The starting design was a 123-residue nanobody that sat with all three of its CDR loops against the strands and neighbouring loops of its target, a PLAT domain-containing protein from Ectothiorhodospiraceae. Every structure and change in binding described here was computed, not measured.

Target sequence: MLTQRLALGALLGLLALPAPADEVDILEAQLHAAGPNQWRVSVTVEHPDTGWDHYADAWRVLDADGNVLGERILHHPHVDEQPFTRSLRRLSIPEGARFVQIEAHCSQDGWSHQRLRIDLEQDRGEGYRIHR

Starting nanobody: ELQLVESGGGLVQAGGSLTVSCAASGFTISRRRSGWSRQAPGKERELVAAIRRSGGTTYADTVKGRFTISRDNAKNTLYLQMNSLKPEDTAMYYCAAAENPHSNLRESPGLYWGQGTQVTVSG

Structure prediction before any mutation:
């Protein structure tokens, strides 16, 4: 009878995994042409910011190989203003690129597992629109 | 046609519990940011709980630890479980879902709303 209480305690300890990470949600991206192979990239994100110790602090654009094409620093917490949108004014994307990906960063949890994929051959798709 | 229909409101004594439901039709609730707001007479509407598309939840400080938002994707339904109810929780409770990626659940523009369900806490 006493051994069952120890098993319950151990199971609760094993089941007490960390709360799910509060990764940044990437809700939408819009690309507007800003010159030859140059784009204004606007990204809308959502995160349960609580203050300087826990907030969405960046997003970035990756090429197909995972190289960083550009990064937008999010300069302060947005506790009540969620979701919110920030832009890179001029992002160089190499001619002939087929797609790019966006990921976002949380000060505690790091880069999102979610990536928003933008097919540069389509004017719109899931979560994005391109204005040439 | 897009609809949100709340149900489950009623009269409950202080310290009691109540669950309100929000049935969505015409769209998939889990693909939209959604939440519960409340409005008491003479007061502004207040967002009390929200659930993100990824499933993360947030709560107003006034209800943290007492209220739980959840959704059942098979029933396309959003829930608010309210425990340890207080007279100040008395309000019309509204379900809302974001119309677009820029919609702020704390503000009225760009949201789909239900008709509300009344919760009255006596006590």
């Amino acid at each position: 009878m006493l051994t069952q209480r120890l098993a319950l305690g151990a199971l609760l300890g094993l089941l007490a995994l960390p709360a799910p990470a509060d990764e940044v949600d990437i809700l939408e991206a819009q690309l507007h042409a800003a010159g030859p192979n140059q784009w204004r990239v606007s990204v809308t994100v959502e995160h349960p910011d609580t203050g300087w110790d826990h907030y969405a602090d960046a997003w970035r654009v990756l090429d197909a190989d995972g190289n960083v094409l550009g990064e937008r620093i999010l300069h302060h917490p947005h506790v009540d203003e969620q979701p919110f949108t920030r832009s890179l004014r001029r992002l160089s994307i190499p001619e002939g690129a087929r797609f790019v990906q966006i990921e976002a960063h949380c000060s505690q949890d790091g880069w999102s597992h979610q990536r928003l994929r933008i097919d540069l051959e389509q004017d719109r798709g899931e979560g994005y629109r391109i204005h040439r | 046609e897009l609809q949100l229909v709340e149900s489950g409101g009623g009269l409950v004594q202080a310290g009691g519990s109540l669950t309100v439901s929000c049935a969505a039709s015409g769209f998939t609730i889990s693909r939209r940011r959604s939440g519960w707001s409340r409005q008491a007479p003479g007061k502004e509407r207040e967002l009390v709980a929200a659930i993100r598309r990824s499933g993360g939840t947030t709560y107003a400080d006034t209800v943290k630890g007492r209220f739980t938002i959840s959704r059942d994707n098979a029933k396309n339904t959003l829930y608010l479980q309210m425990n340890s109810l207080k007279p100040e929780d008395t309000a019309m409770y509204y379900c809302a879902a974001a119309e677009n990626p820029h919609s702020n659940l704390r503000e009225s523009p760009g949201l789909y709303w239900g008709q509300g369900t009344q919760v009255t806490v006596s006590g």

Residues are numbered sequentially along each chain, not by an antibody scheme. In CDR1, Arg33 formed a salt bridge with target Glu46 and lay against target Leu27 and Pro83. In CDR2, Arg52 paired with target Asp25, hydrogen-bonded to the backbone of target Glu23 and rested on target Glu46 and Pro48. Beside it, Arg53 leaned on target Leu27, and Ser54 hydrogen-bonded to target Asp25. In CDR3, Pro101 covered target Leu27 and Glu28, His102 hydrogen-bonded to target Glu28 and Thr44, and Arg106 formed a salt bridge with target Asp80. This design was the first baseline, the best design so far, on which each candidate was built and against which it was judged. All edits were in the binder.

The first candidate carried p.Arg53Gln + p.Ser54Glu, and its predicted hold on the target was far looser. Arg53 had rested on target Leu27 and Ser54 had bonded to target Asp25, but the candidate could not be placed reliably, so its contacts were unknown. A glutamate next to Asp25 plausibly brought like charges together, although this pair alone could not show which edit mattered.

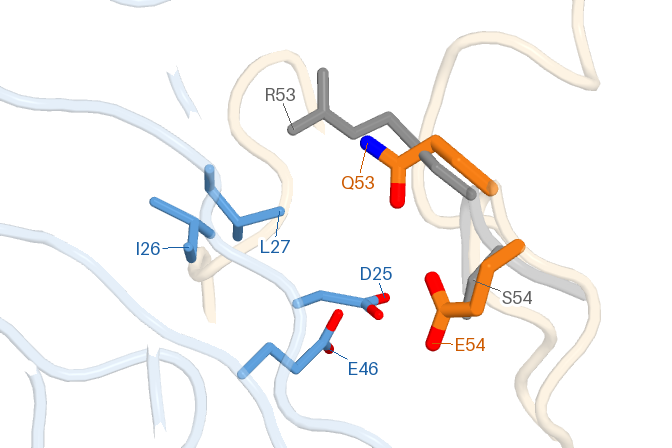
The p.Arg53Gln + p.Ser54Glu edits laid onto the baseline pose, with old side chains in gray, new ones in orange, and target Asp25, Ile26, Leu27 and Glu46 in blue. Dashes in these pictures mark polar contacts in a single prediction; a bond that most other predictions lack is treated as absent in the text.

Where p.Arg33Asn + p.Ser54Gln was made, predicted affinity fell steeply. No dependable arrangement of the complex emerged. Asparagine lacks the charge and reach with which Arg33 had engaged target Glu46, while glutamine needs more room than serine beside target Asp25. Either change could have accounted for the loss.

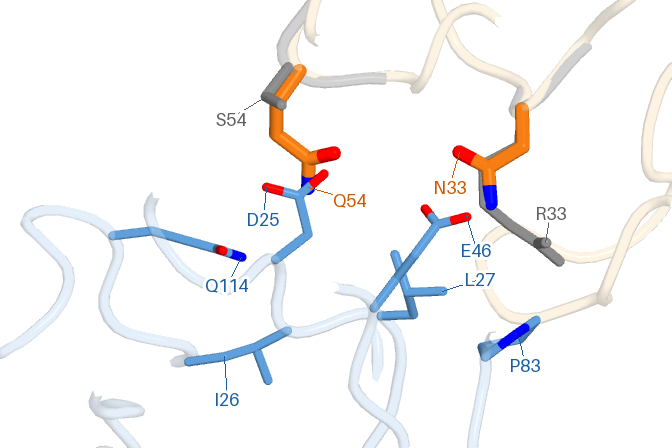
The p.Arg33Asn + p.Ser54Gln edits on the baseline pose, near target Asp25, Leu27, Glu46 and Pro83.

The candidate with p.Ser54Glu alone was predicted to bind far less strongly than the baseline. Its position on the target was unresolved. A serine hydroxyl can donate a hydrogen bond to target Asp25, whereas a charged glutamate cannot and would probably repel it. This edit was thus sufficient for a large loss without any change at binder position 53.

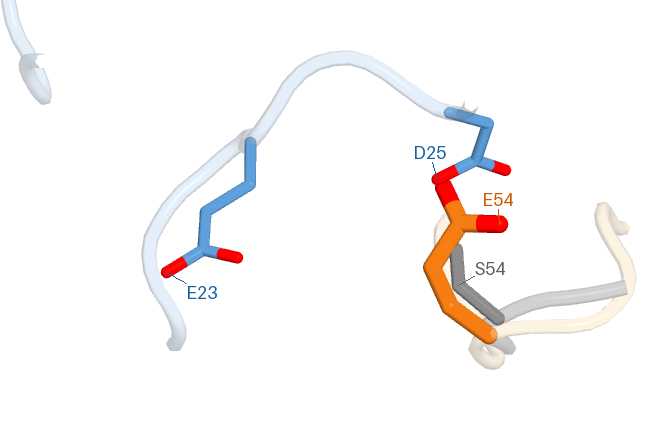
The p.Ser54Glu edit on the baseline pose, beside target Glu23 and Asp25.

With p.Ser54Glu + p.His102Ser, the modelled hold was much looser. His102 had bonded to target Glu28 and Thr44, which a short serine would struggle to reach. With no trustworthy placement, however, and with p.Ser54Glu damaging by itself, the candidate said little about the histidine.

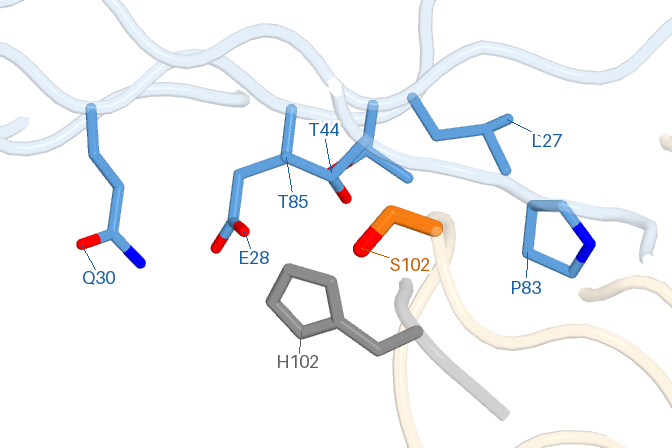
The p.His102Ser edit on the baseline pose, with target Glu28, Thr44, Pro83 and Thr85.

On making p.Asn104Ser, computed affinity dropped sharply. Asn104 had only grazed the target loop from Asp80 to Pro83, yet the serine candidate had no well-defined binding position. Such light contact did not explain so large a loss.

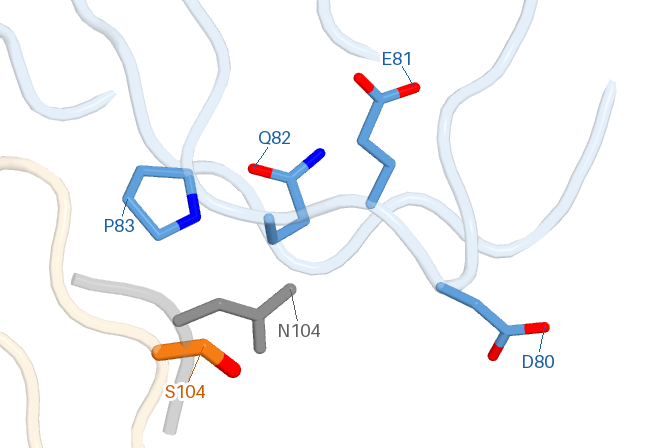
The p.Asn104Ser edit beside target Asp80, Glu81, Gln82 and Pro83.

The p.Ser54Glu + p.Glu107Asn candidate was expected to bind much more weakly than the baseline. Binder Glu107 had made no lasting contact, and the new complex could not be modelled with confidence. Removing a negative charge there evidently did not make up for introducing one beside target Asp25, which suggested that the location of a charge mattered more than the total.

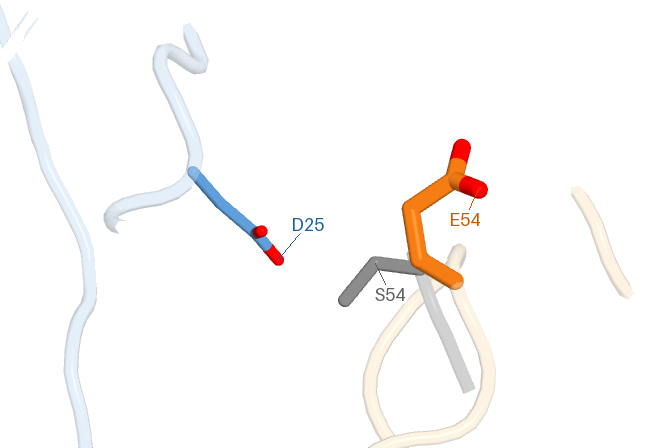
The p.Ser54Glu edit laid onto the baseline pose at target Asp25.

The next edit was p.His102Ser by itself, and the predicted grip became far looser. The candidate found no convincing seat on the target. Here the loss could be assigned to replacing the histidine, whose ring had offered both a surface against target Thr44 and nitrogens for hydrogen bonding to Thr44 and Glu28. Serine, though polar, was probably too small to do the same work.

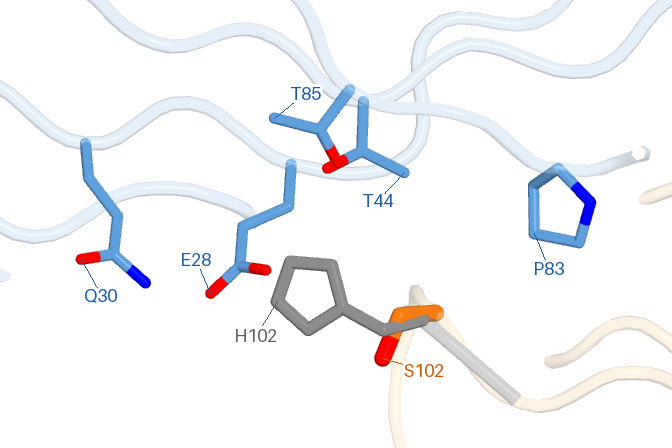
The p.His102Ser edit among target Glu28, Gln30, Thr44, Pro83 and Thr85.

Where p.Ser103Asp was introduced, predicted affinity declined greatly. Ser103 had merely brushed target Pro83, and the candidate's placement was uncertain, so the contacts offered no clear cause. An added negative charge near an acidic surface, or a change in the shape of CDR3, may have been responsible.

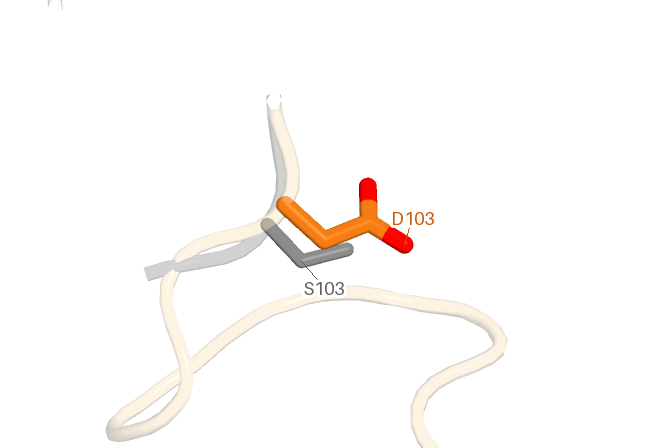
The p.Ser103Asp edit on the baseline pose, with no target residue near enough to draw.

The p.Arg53Gln + p.Leu105Met candidate was predicted to bind more strongly than the baseline. Gln53 stayed against target Leu27 and added a hydrogen bond to the backbone of target Ile26, a natural partner for a side-chain amide. Met105 lightly touched target Gln82, where leucine had made no steady contact. Elsewhere, binder Arg33 and Arg106 lost their close packing with target Glu46 and Asp80, respectively, but kept their salt bridges. The new backbone bond may have helped, although neither edit was tested alone. Both were carried forward. In this new baseline, binder Asn104 also bonded to the backbone of target Asp80 and Gln82.

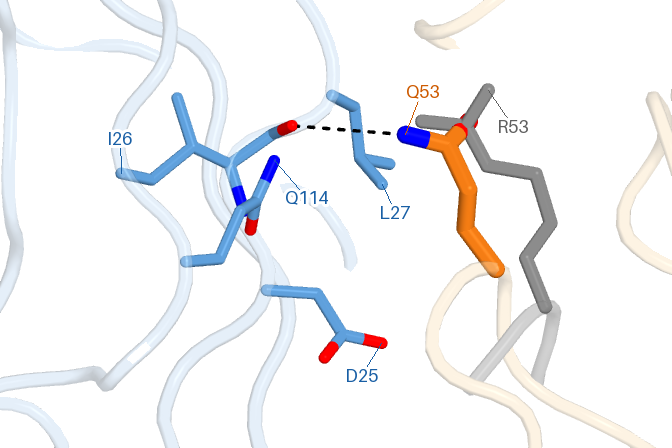
The p.Arg53Gln edit with target Asp25, Ile26, Leu27 and Gln114.

With p.Gln53Leu + p.His102Ser, the computed hold was looser. Leu53 still lay on target Leu27 but had no polar group for the backbone of Ile26. His102, which in this baseline bonded to target Glu28 and Thr85 and rested on Thr44, gave way to a serine that only skimmed target Pro83. Binder Asn104 also lost its bond to target Asp80. The lost hydrogen bonds offered a likely explanation, without separating the two edits.

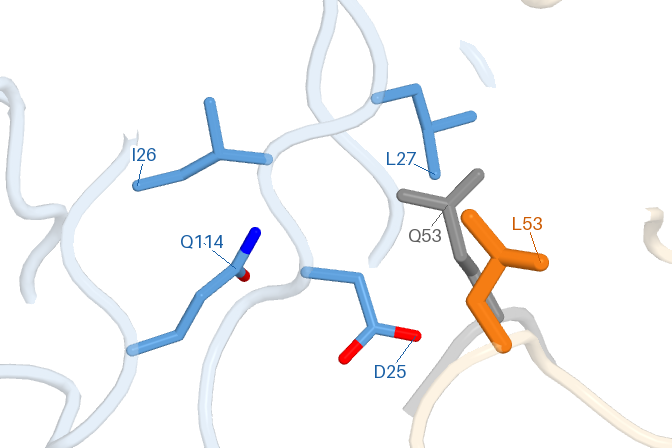
The p.Gln53Leu edit beside target Asp25, Ile26 and Leu27.

Where p.Arg106Tyr was made, modelled affinity fell a long way. Arg106 had formed a salt bridge with target Asp80, and the tyrosine candidate could not be positioned with any assurance. A neutral aromatic ring offers bulk and a hydroxyl, but these apparently could not stand in for a positive charge facing that acidic loop.

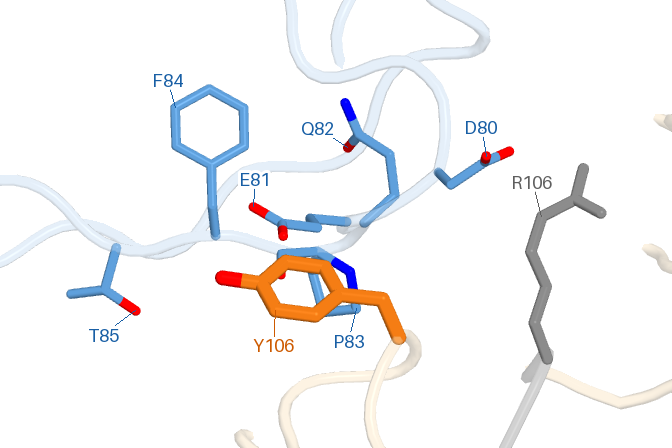
The p.Arg106Tyr edit on the baseline pose, along target Asp80 to Thr85.

The p.Gln53Leu + p.Asn104Ser candidate was computed to bind far less strongly than the baseline. No reliable complex was obtained. Both edits removed amides that had bonded to the target backbone, Gln53 at Ile26 and Asn104 at Asp80 and Gln82. The result agreed with the earlier loss from p.Asn104Ser, though the leucine's share remained unknown.

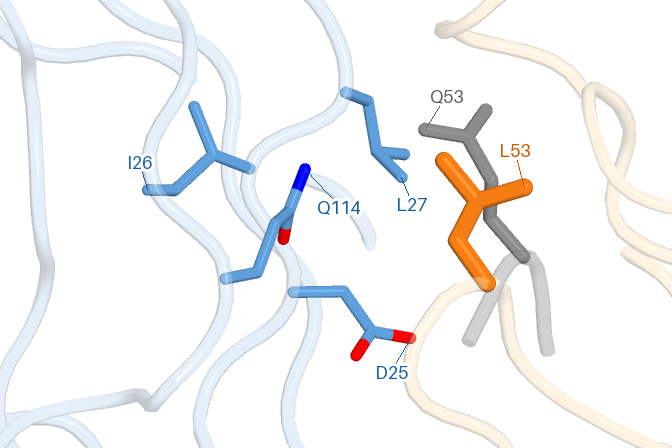
The p.Gln53Leu edit with target Asp25, Ile26, Leu27 and Gln114.

The edit p.Ser103Asp was then made on the current baseline, and the predicted hold was much looser. Ser103 had only fleeting contact with target Gln82 and Pro83, and aspartate again left the binding position unsettled. The penalty had now appeared in two backgrounds, still unexplained by direct contacts.

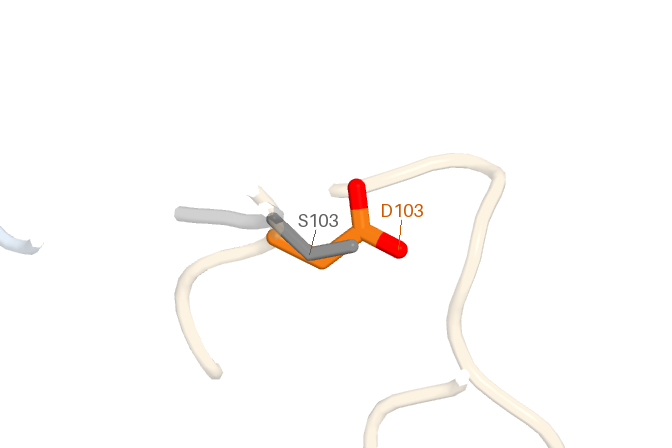
The p.Ser103Asp edit, with no target residue close enough to be shown.

Where p.Pro101Asn was made, predicted affinity climbed. Asn101 kept proline's contact with target Leu27 and Glu28 while adding hydrogen bonds to the Leu27 backbone and to Glu28. Proline has no hydrogen-bond donor, so the gain probably came from satisfying polar groups that its ring could only cover. Binder Arg52 no longer packed closely against target Asp25, but their salt bridge survived. The edit was kept, and this candidate became the baseline.

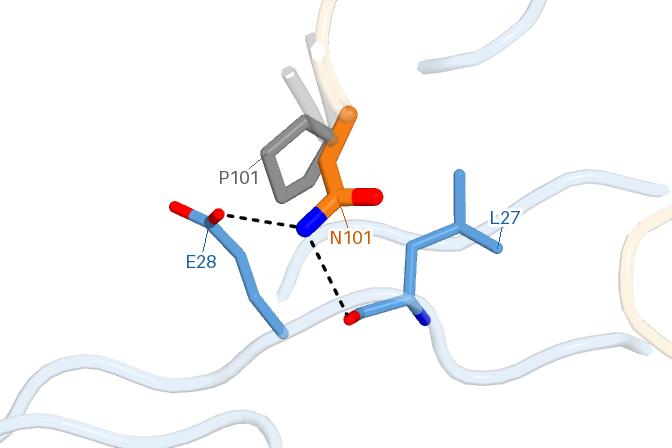
The p.Pro101Asn edit against target Leu27 and Glu28.

The p.Arg33Ser + p.Arg52Trp candidate was expected to bind far more weakly than the baseline. Arg33 had paired with target Glu46, and Arg52 by now with target Asp22 and Asp25. Neither replacement carries a charge, and no credible binding geometry remained. Lost salt bridges were a likely cause, although the space left by serine or the bulk of tryptophan could also have contributed.

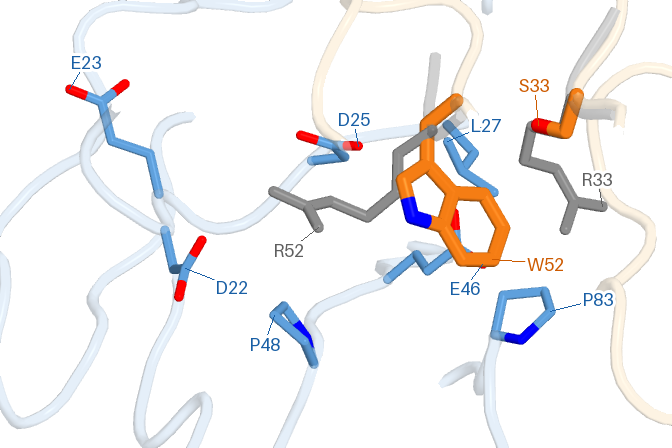
The p.Arg33Ser + p.Arg52Trp edits on the baseline pose, near target Asp22, Asp25, Glu46 and Pro48.

With p.Ser54Glu + p.Ser103Asp, the modelled grip was far looser. The serine that bonded to target Asp25 and the one that brushed target Gln82 and Pro83 both became acidic, and the complex was poorly defined. Each edit had been costly alone in earlier baselines, so both may have played a part.

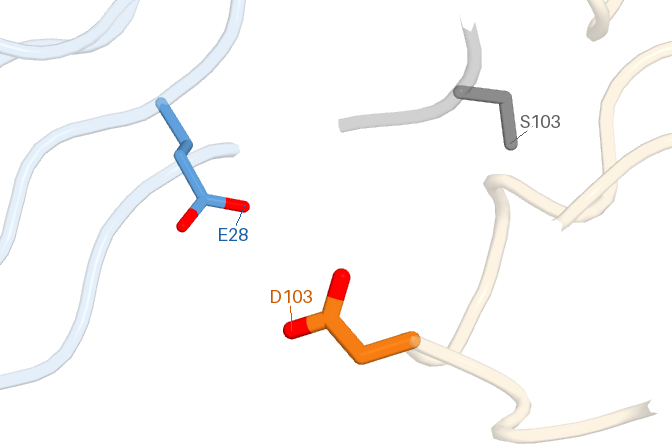
The p.Ser103Asp edit on the baseline pose, with target Glu28.

Where p.Ser54Glu was made alone on this baseline, computed affinity again plunged. The hydroxyl that had bonded to target Asp25 was gone, and the binder could not be placed securely. The gains made elsewhere apparently did not offset one carboxylate facing another.

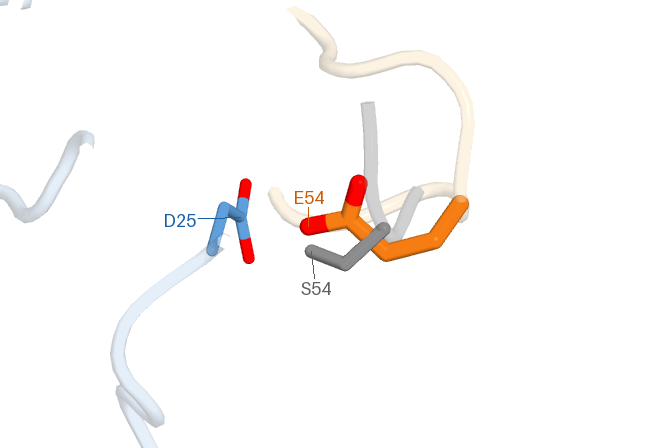
The p.Ser54Glu edit overlaid on the baseline pose, next to target Asp25.

The best design overall carried p.Arg53Gln + p.Pro101Asn + p.Leu105Met. It was predicted to bind far better than the starting design, with moderate confidence in the modelled interface. In that model Gln53 still lay against target Leu27, but its bond to the Ile26 backbone was no longer seen.

Final nanobody: ELQLVESGGGLVQAGGSLTVSCAASGFTISRRRSGWSRQAPGKERELVAAIRQSGGTTYADTVKGRFTISRDNAKNTLYLQMNSLKPEDTAMYYCAAAENNHSNMRESPGLYWGQGTQVTVSG

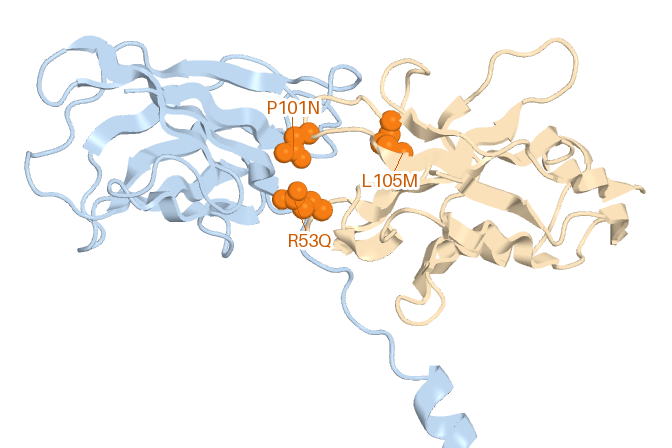
The whole final complex, with the target in pale blue, the binder in pale orange and the side chains that differ from the start as orange spheres.

Against this target, the predictions favored a binder that met acidic side chains with positive charges and hydrogen-bond donors. Arginines at binder positions 33, 52 and 106 supplied the charges, the first to target Glu46, the second to Asp22 and Asp25, and the third to Asp80, though only Arg106 was tested in isolation. A small hydroxyl at binder position 54 suited target Asp25, and histidine at 102 suited target Glu28 and Thr44. Asparagines were favored where the target's backbone was within reach, at binder position 101 beside target Leu27 and at 104 beside target Asp80 and Gln82. Binder Gln53 and Met105 were supported only as a pair.

The predictions disfavored acidic residues at binder positions 54 and 103, shortening His102 or Asn104 to serine, and every candidate that replaced a salt-bridging arginine. They also cautioned against treating light contact as freedom to edit, since binder positions 103 and 104 scarcely met the target at the start and yet were sensitive to the substitutions tried.